# Mutating a nanobody against a Brachybacterium WXG100 protein

The target is a WXG100 family type VII secretion target from Brachybacterium.

Target sequence: MAFKGMNPEEGREVAQGVTEAGSQILELIDGVTQLVNSVEWVGPDYDAYRDEWNSFLSGPVAELVNGLEAKGKELTQHAEEQDVTSNQG

Starting nanobody, numbered sequentially along the chain: QVQLVESGGGLVQAGGSLRLSCAASGSIFILRSYGWYRQAPGKQRELVATISPSGTTDYADSVKGRFTISRDNAKNTVYLQMNSLKPEDTAVYYCRHAPFAFSDYGAYWGQGTQVTVSS

This is the structural model for those sequences.
Amino acid sequence: MAFKGMNPEEGREVAQGVTEAGSQILELIDGVTQLVNSVEWVGPDYDAYRDEWNSFLSGPVAELVNGLEAKGKELTQHAEEQDVTSNQG
Amino acid sequence: QVQLVESGGGLVQAGGSLRLSCAASGSIFILRSYGWYRQAPGKQRELVATISPSGTTDYADSVKGRFTISRDNAKNTVYLQMNSLKPEDTAVYYCRHAPFAFSDYGAYWGQGTQVTVSS
């Protein structure tokens, strides 16, 4: 069967999958952060490591979150556009 | 378990100001989007303002220029500064915590705080 464009329901399901996967990633990062904060390690080397971990969260991880949000919105918008196109035909 | 506790609501005369607070726990604060929503009696809950993990803000047209959302990552707290209040701003204000602002997946809501603006 030749398929043209996107199936809107499938597109929305993928967008939801992005949201669910992103949320699970953030929960895993929460868990690892708790481990980093709870390790028995005292001194300036640990302070530096924890600072770098926090920078990792606020930089690359926060950017990943922004990227996932953008991609999920794009899929949802394409699905809505496809609904309009399919209903006009 | 994510918990959100709103405070700062109350009765204020038109033209006045209030600052709402939402204290968050149970999750990494800096990796979540926060928002303020409000619901007036007999109406549906509506978006007021959002703030992303990167600090990007967005506002409903009805509050632009009067309300400011901000976050304090050190205190795990989100604020809504409400200036030039109008009777139309009377509502229960709810804090929302979610991984993504565009989706209700993983969203948590506070219990709400009443704001009443008298003429």

All structures and binding effects here are computed predictions, not measurements.

## The CDR3 aromatics and CDR1

Problem: What verdict would you give the nanobody mutation F102Y?

Solution: Favourable; predicted binding goes up. Like phenylalanine, tyrosine rests against target E69, G72 and K73, but it also reaches target T19 and hydrogen-bonds to it. That bond plausibly outweighs nanobody S103 losing touch with T19. F102Y joins the baseline, the best design so far.

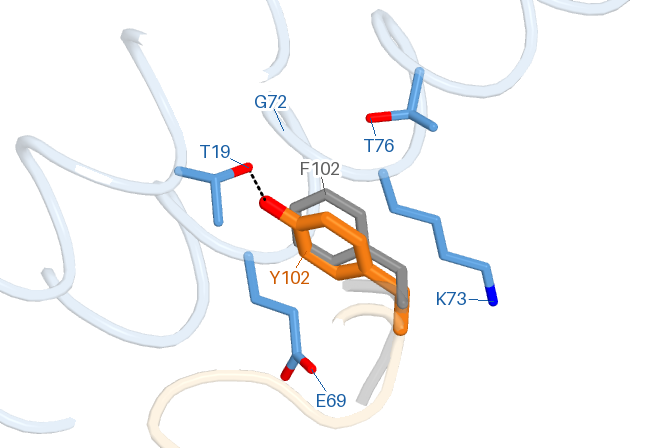
F102Y beside target T19, E69, G72, K73 and T76, with the old side chain gray, the new one orange and target residues blue. Each close-up shows one of several predicted models, with close polar atoms joined by dashes; the text counts only contacts that most of the models share.

Problem: Briefly, what does F100Y do to binding?

Solution: It is predicted to impair it. This CDR3 ring gains target T19 and V65, hydrogen-bonding to the V65 backbone, but leaves target L68. Nanobody Y102 also loses its bond to T19, so the extra hydroxyl may disturb more than it adds. F100 stays.

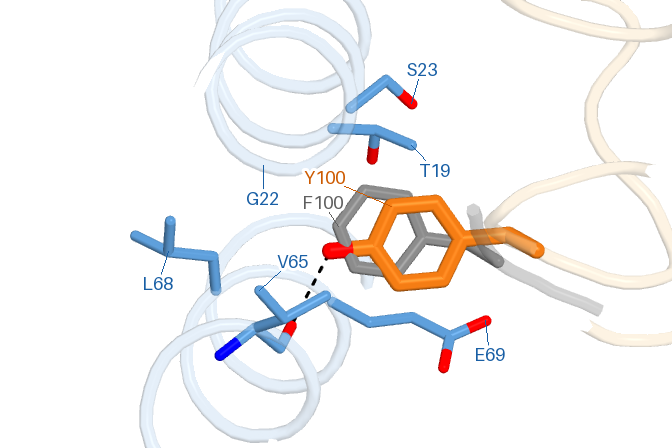
F100Y with target T19, G22, S23, V65, L68 and E69.

Problem: Is the L31T variant a stronger binder than the baseline?

Solution: No, weaker in the model. In CDR1, leucine covers a hydrophobic patch of target I29, L57, V61, A62 and V65. Threonine keeps only L57 and V61, probably being too short and polar for the job. L31 stays.

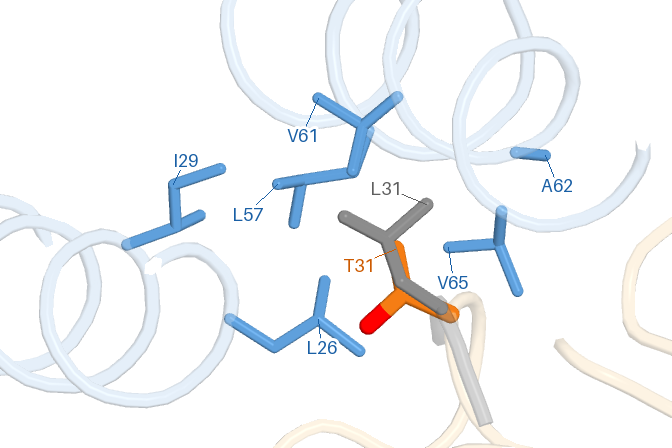
L31T with target L26, I29, L57, V61, A62 and V65.

Problem: Tighter or looser binding after Y105P?

Solution: Much looser, by prediction, and the baseline stands. The tyrosine lies against target E20 and S23, while the proline variant cannot be placed reliably on the target. Proline removes the aromatic surface and constrains the CDR3 backbone, and either could be responsible.

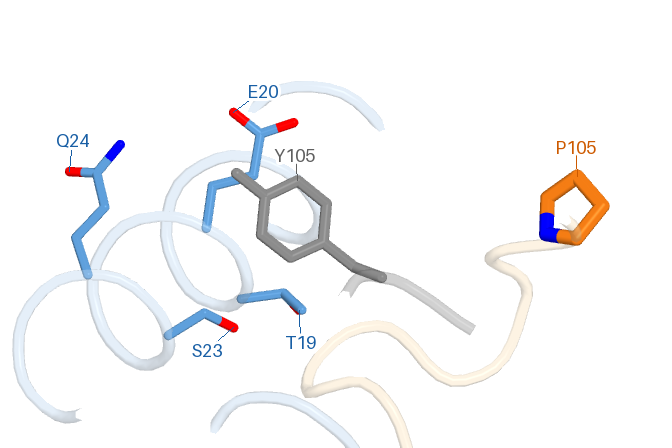
Y105P laid onto the earlier design's pose, with target T19, E20, S23 and Q24.

Problem: Does the S33A variant bind less or more avidly than the baseline?

Solution: More avidly, the model says. Neither serine nor alanine at this CDR1 position touches the target consistently, so contacts do not explain the gain. S33A is carried forward.

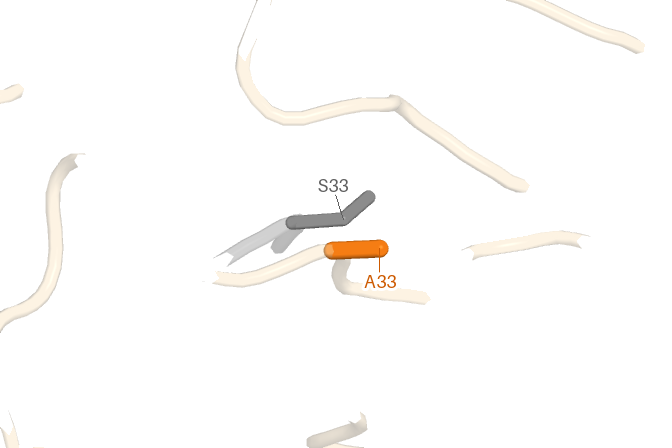
S33A, with no target residue close enough to draw.

Problem: What is the verdict on I28V?

Solution: Neutral; predicted binding is flat. Valine keeps the backbone hydrogen bond to target D30 and the packing against D30 and T33, but no longer reaches target I29 or L57. Nanobody L31 picks up target L26, which may compensate. The baseline retains I28.

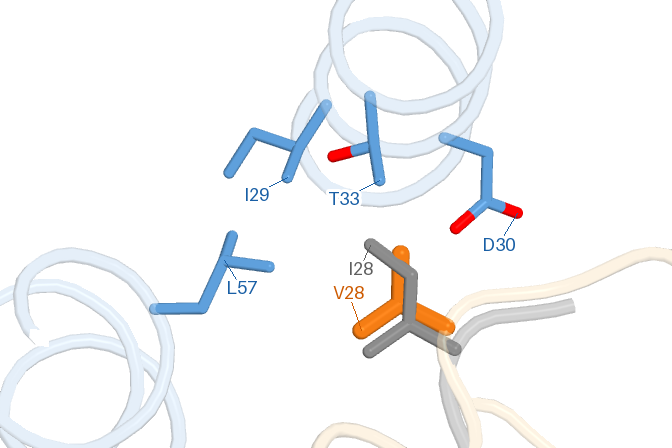
I28V with target I29, D30, T33 and L57.

## CDR2 and CDR3 along the target helices

Problem: In short, how does P53S affect binding?

Solution: It improves it in the prediction. Proline in CDR2 leans on target V65, whereas serine hydrogen-bonds to target N66. A small polar side chain seems the better partner for that amide. P53S enters the baseline alongside F102Y and S33A.

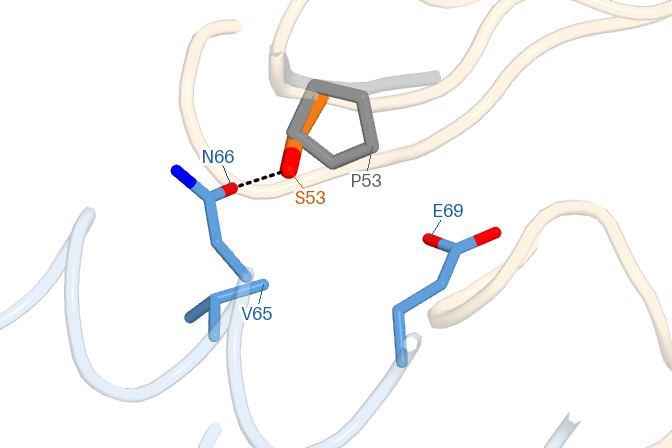
P53S with target V65, N66 and E69.

Problem: Does Y102R make a stronger binder than the baseline?

Solution: No, a far weaker one is predicted. Tyrosine spans target T19, E69, G72 and K73, but arginine holds no lasting contact, even with acidic E69 nearby. A flexible, charged chain appears to be a poor substitute for a flat ring over tiny G72. Y102 stays.

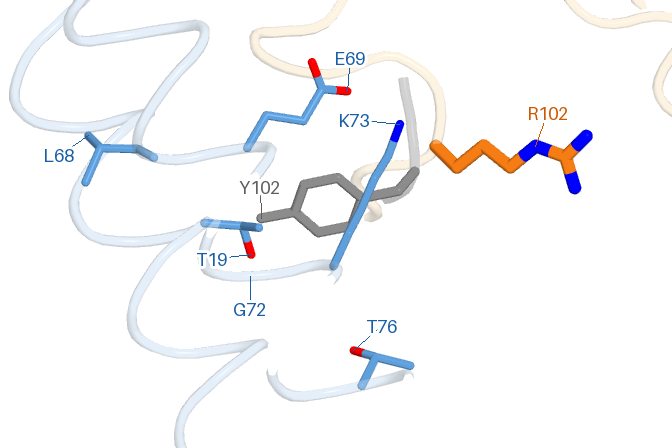
Y102R with target T19, L68, E69, G72, K73 and T76.

Problem: Tighter or looser after F100Y, now that the baseline carries S33A and P53S?

Solution: Much looser in the model. This time the ring keeps target G22, L68 and E69 and hydrogen-bonds to the G22 backbone, while nanobody Y105 loses target T19. These small shifts hardly explain so large a drop. In both backgrounds, though, a new hydrogen bond fails to pay off, suggesting that this site prefers a nonpolar ring. F100 remains.

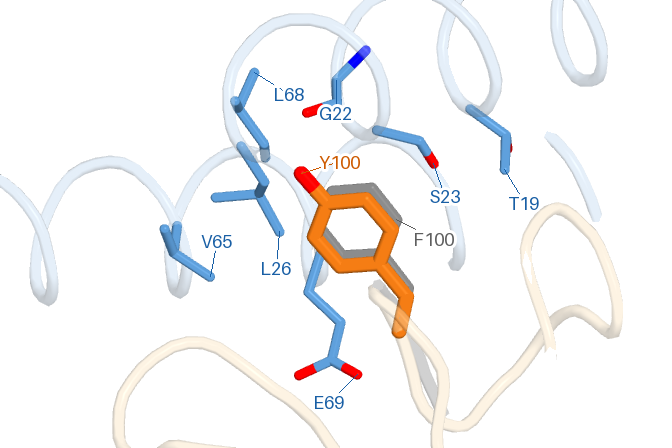
F100Y with target T19, G22, S23, L26, V65, L68 and E69.

Problem: Does the S52G variant bind less or more avidly than the baseline?

Solution: About equally avidly, by prediction. Serine and glycine both merely graze target E69, so this CDR2 side chain probably contributes little. Nanobody Y105 loses target T19 at no evident cost. S52G is not adopted.

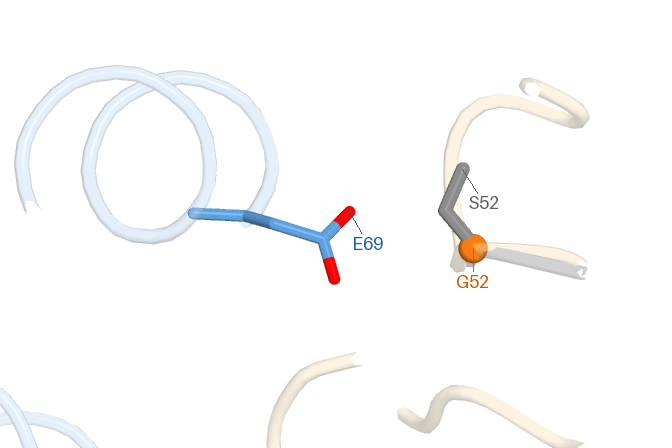
S52G with target E69.

Problem: How would you judge Y105F for binding?

Solution: Neutral; computed binding holds level. Phenylalanine gives up target T19 but still lies against target E20 and S23. Together with the proline result, this suggests that the ring matters more than its hydroxyl. The baseline keeps Y105.

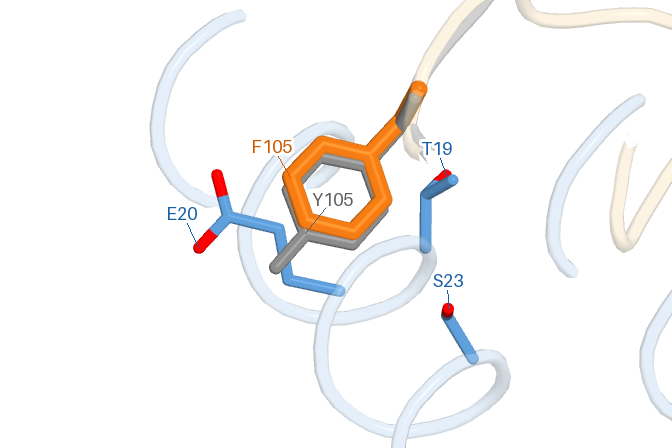
Y105F with target T19, E20 and S23.

Problem: Briefly, what does Y102N do to binding?

Solution: It severely impairs predicted binding. Tyrosine's packing and its bond to target T19 give way to a faint brush with target K73. Nanobody A101 also loses its backbone hydrogen bond to target E69. As with arginine, polar groups seem unable to replace the ring, and Y102 stays.

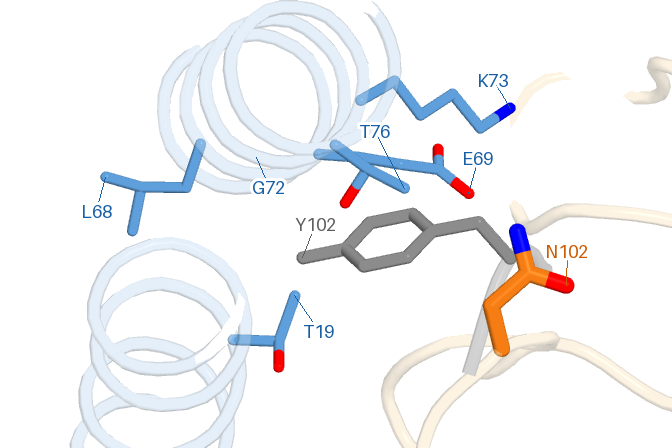
Y102N with target T19, L68, E69, G72, K73 and T76.

## Around target L26 and D30

Problem: Is the I28L variant stronger than the baseline?

Solution: No, the two are modelled as about equivalent. Leucine meets the same target residues as isoleucine: I29, D30, T33 and L57. The exact branching of this aliphatic side chain appears unimportant, and I28 is kept.

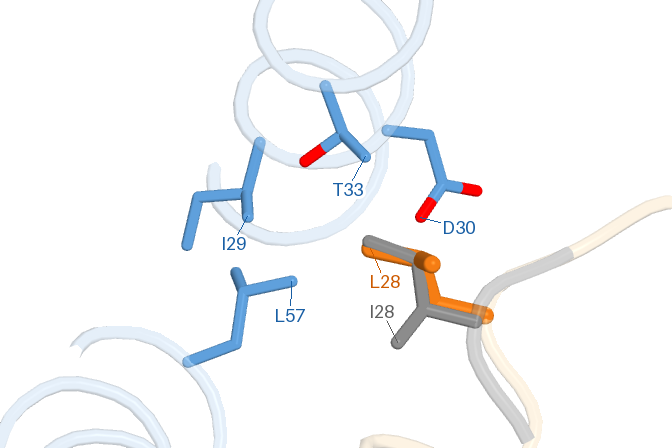
I28L with target I29, D30, T33 and L57.

Problem: Tighter or looser binding after R32H?

Solution: Far looser, the prediction says. In CDR1, arginine lies against target L26 and forms a salt bridge with target D30. Histidine, shorter and mostly uncharged, keeps only the L26 contact, which points to the lost charge pair as the cause. R32 stays.

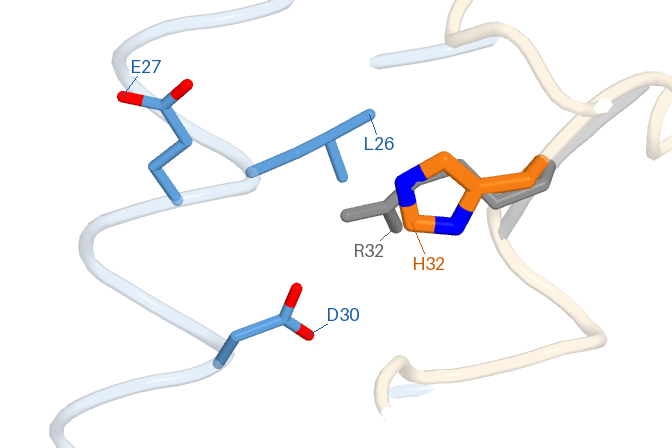
R32H with target L26, E27 and D30.

Problem: Does the P99L variant bind less or more avidly than the baseline?

Solution: Much less avidly in the model. Proline touches only target S23, and leucine adds target G22, L26 and V65. But nanobody F100 loses G22, and nanobody Y102 loses both its packing and its bond to target T19. Leucine may crowd its neighbours, or proline may be needed to shape CDR3. P99 remains.

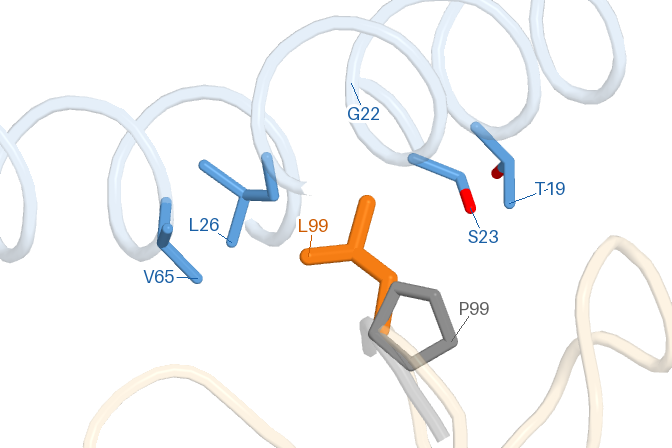
P99L with target T19, G22, S23, L26 and V65.

Problem: What verdict does I28F earn?

Solution: Unfavourable; predicted binding falls sharply. Of isoleucine's partners, phenylalanine keeps only target D30, losing I29, T33 and L57. Nanobody I30 also leaves target S58. Since valine and leucine are tolerated, the ring is probably too bulky or rigid. I28 stays.

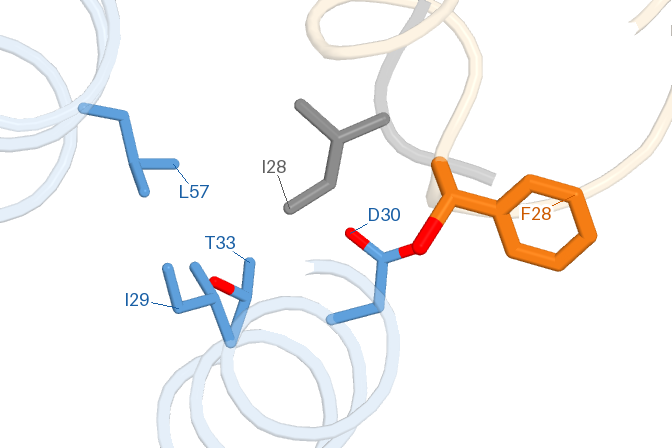
I28F with target I29, D30, T33 and L57.

## Polar contacts at target N66 and D30

Problem: How does S53W affect binding?

Solution: It badly impairs it, by prediction. Serine hydrogen-bonds to target N66, but with tryptophan the model finds no trustworthy arrangement of the complex. There is likely too little room for such a large ring. S53 stays.

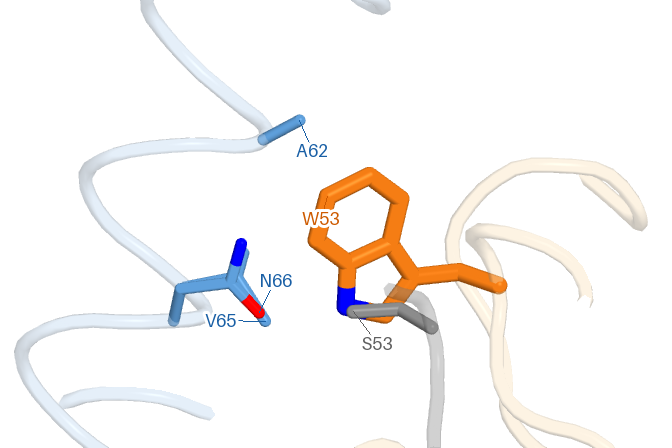
S53W with target A62, V65 and N66.

Problem: Is the R32L variant a stronger binder than the baseline?

Solution: No, it is predicted to be far weaker. Leucine cannot form the salt bridge to target D30 and scarcely reaches target L26. Nanobody S27 gains a hydrogen bond to D30, but nanobody I28 slips off target T33 and L57. As with histidine, losing the charge pair is the likely problem, and R32 is kept.

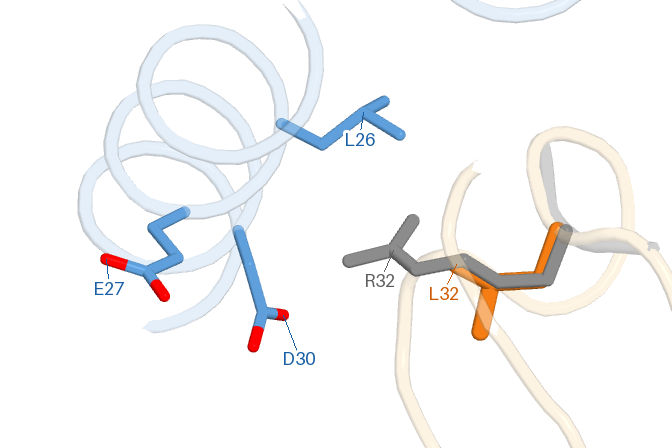
R32L with target L26, E27 and D30.

## What this target wants from a binder

The best design carries S33A, P53S and F102Y. It has a confidently modelled interface and is predicted to bind far better than the starting nanobody.

Final sequence: QVQLVESGGGLVQAGGSLRLSCAASGSIFILRAYGWYRQAPGKQRELVATISSSGTTDYADSVKGRFTISRDNAKNTVYLQMNSLKPEDTAVYYCRHAPFAYSDYGAYWGQGTQVTVSS

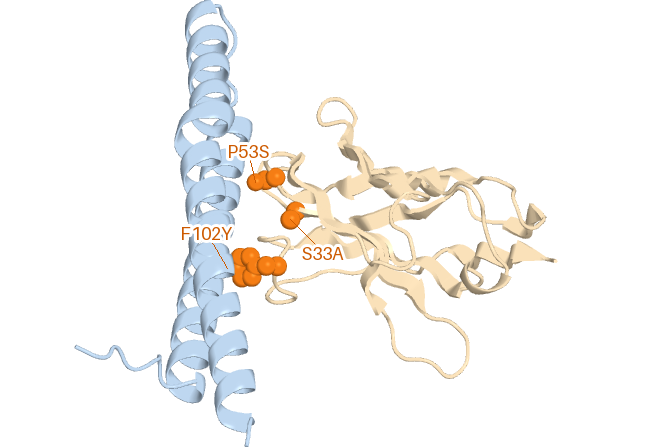
The whole final complex, with the target pale blue, the nanobody pale orange and the side chains that differ from the start shown as orange spheres.

In CDR1, the predictions favour aliphatic side chains against the target's hydrophobic surface: isoleucine, leucine or valine at 28, and leucine at 31 over target V61, A62 and V65. They favour arginine at 32 to pair with target D30, and alanine over serine at 33, for reasons the contacts leave open. In CDR2, they favour a small polar residue at 53, with serine bonding to target N66.

In CDR3, they favour proline at 99 and three aromatic rings. Phenylalanine suits position 100, against target G22, L68 and E69. Tyrosine suits 102, where it covers target E69, G72 and K73 and bonds to T19. Either ring serves at 105, beside target E20 and S23.

The predictions argue against extra bulk at 28, 53 or 99, a short polar residue at 31, losing the charge at 32, a hydroxyl at 100, and giving up the ring at 102 or 105. New contacts seem to be worth little when they displace those that neighbouring residues already make.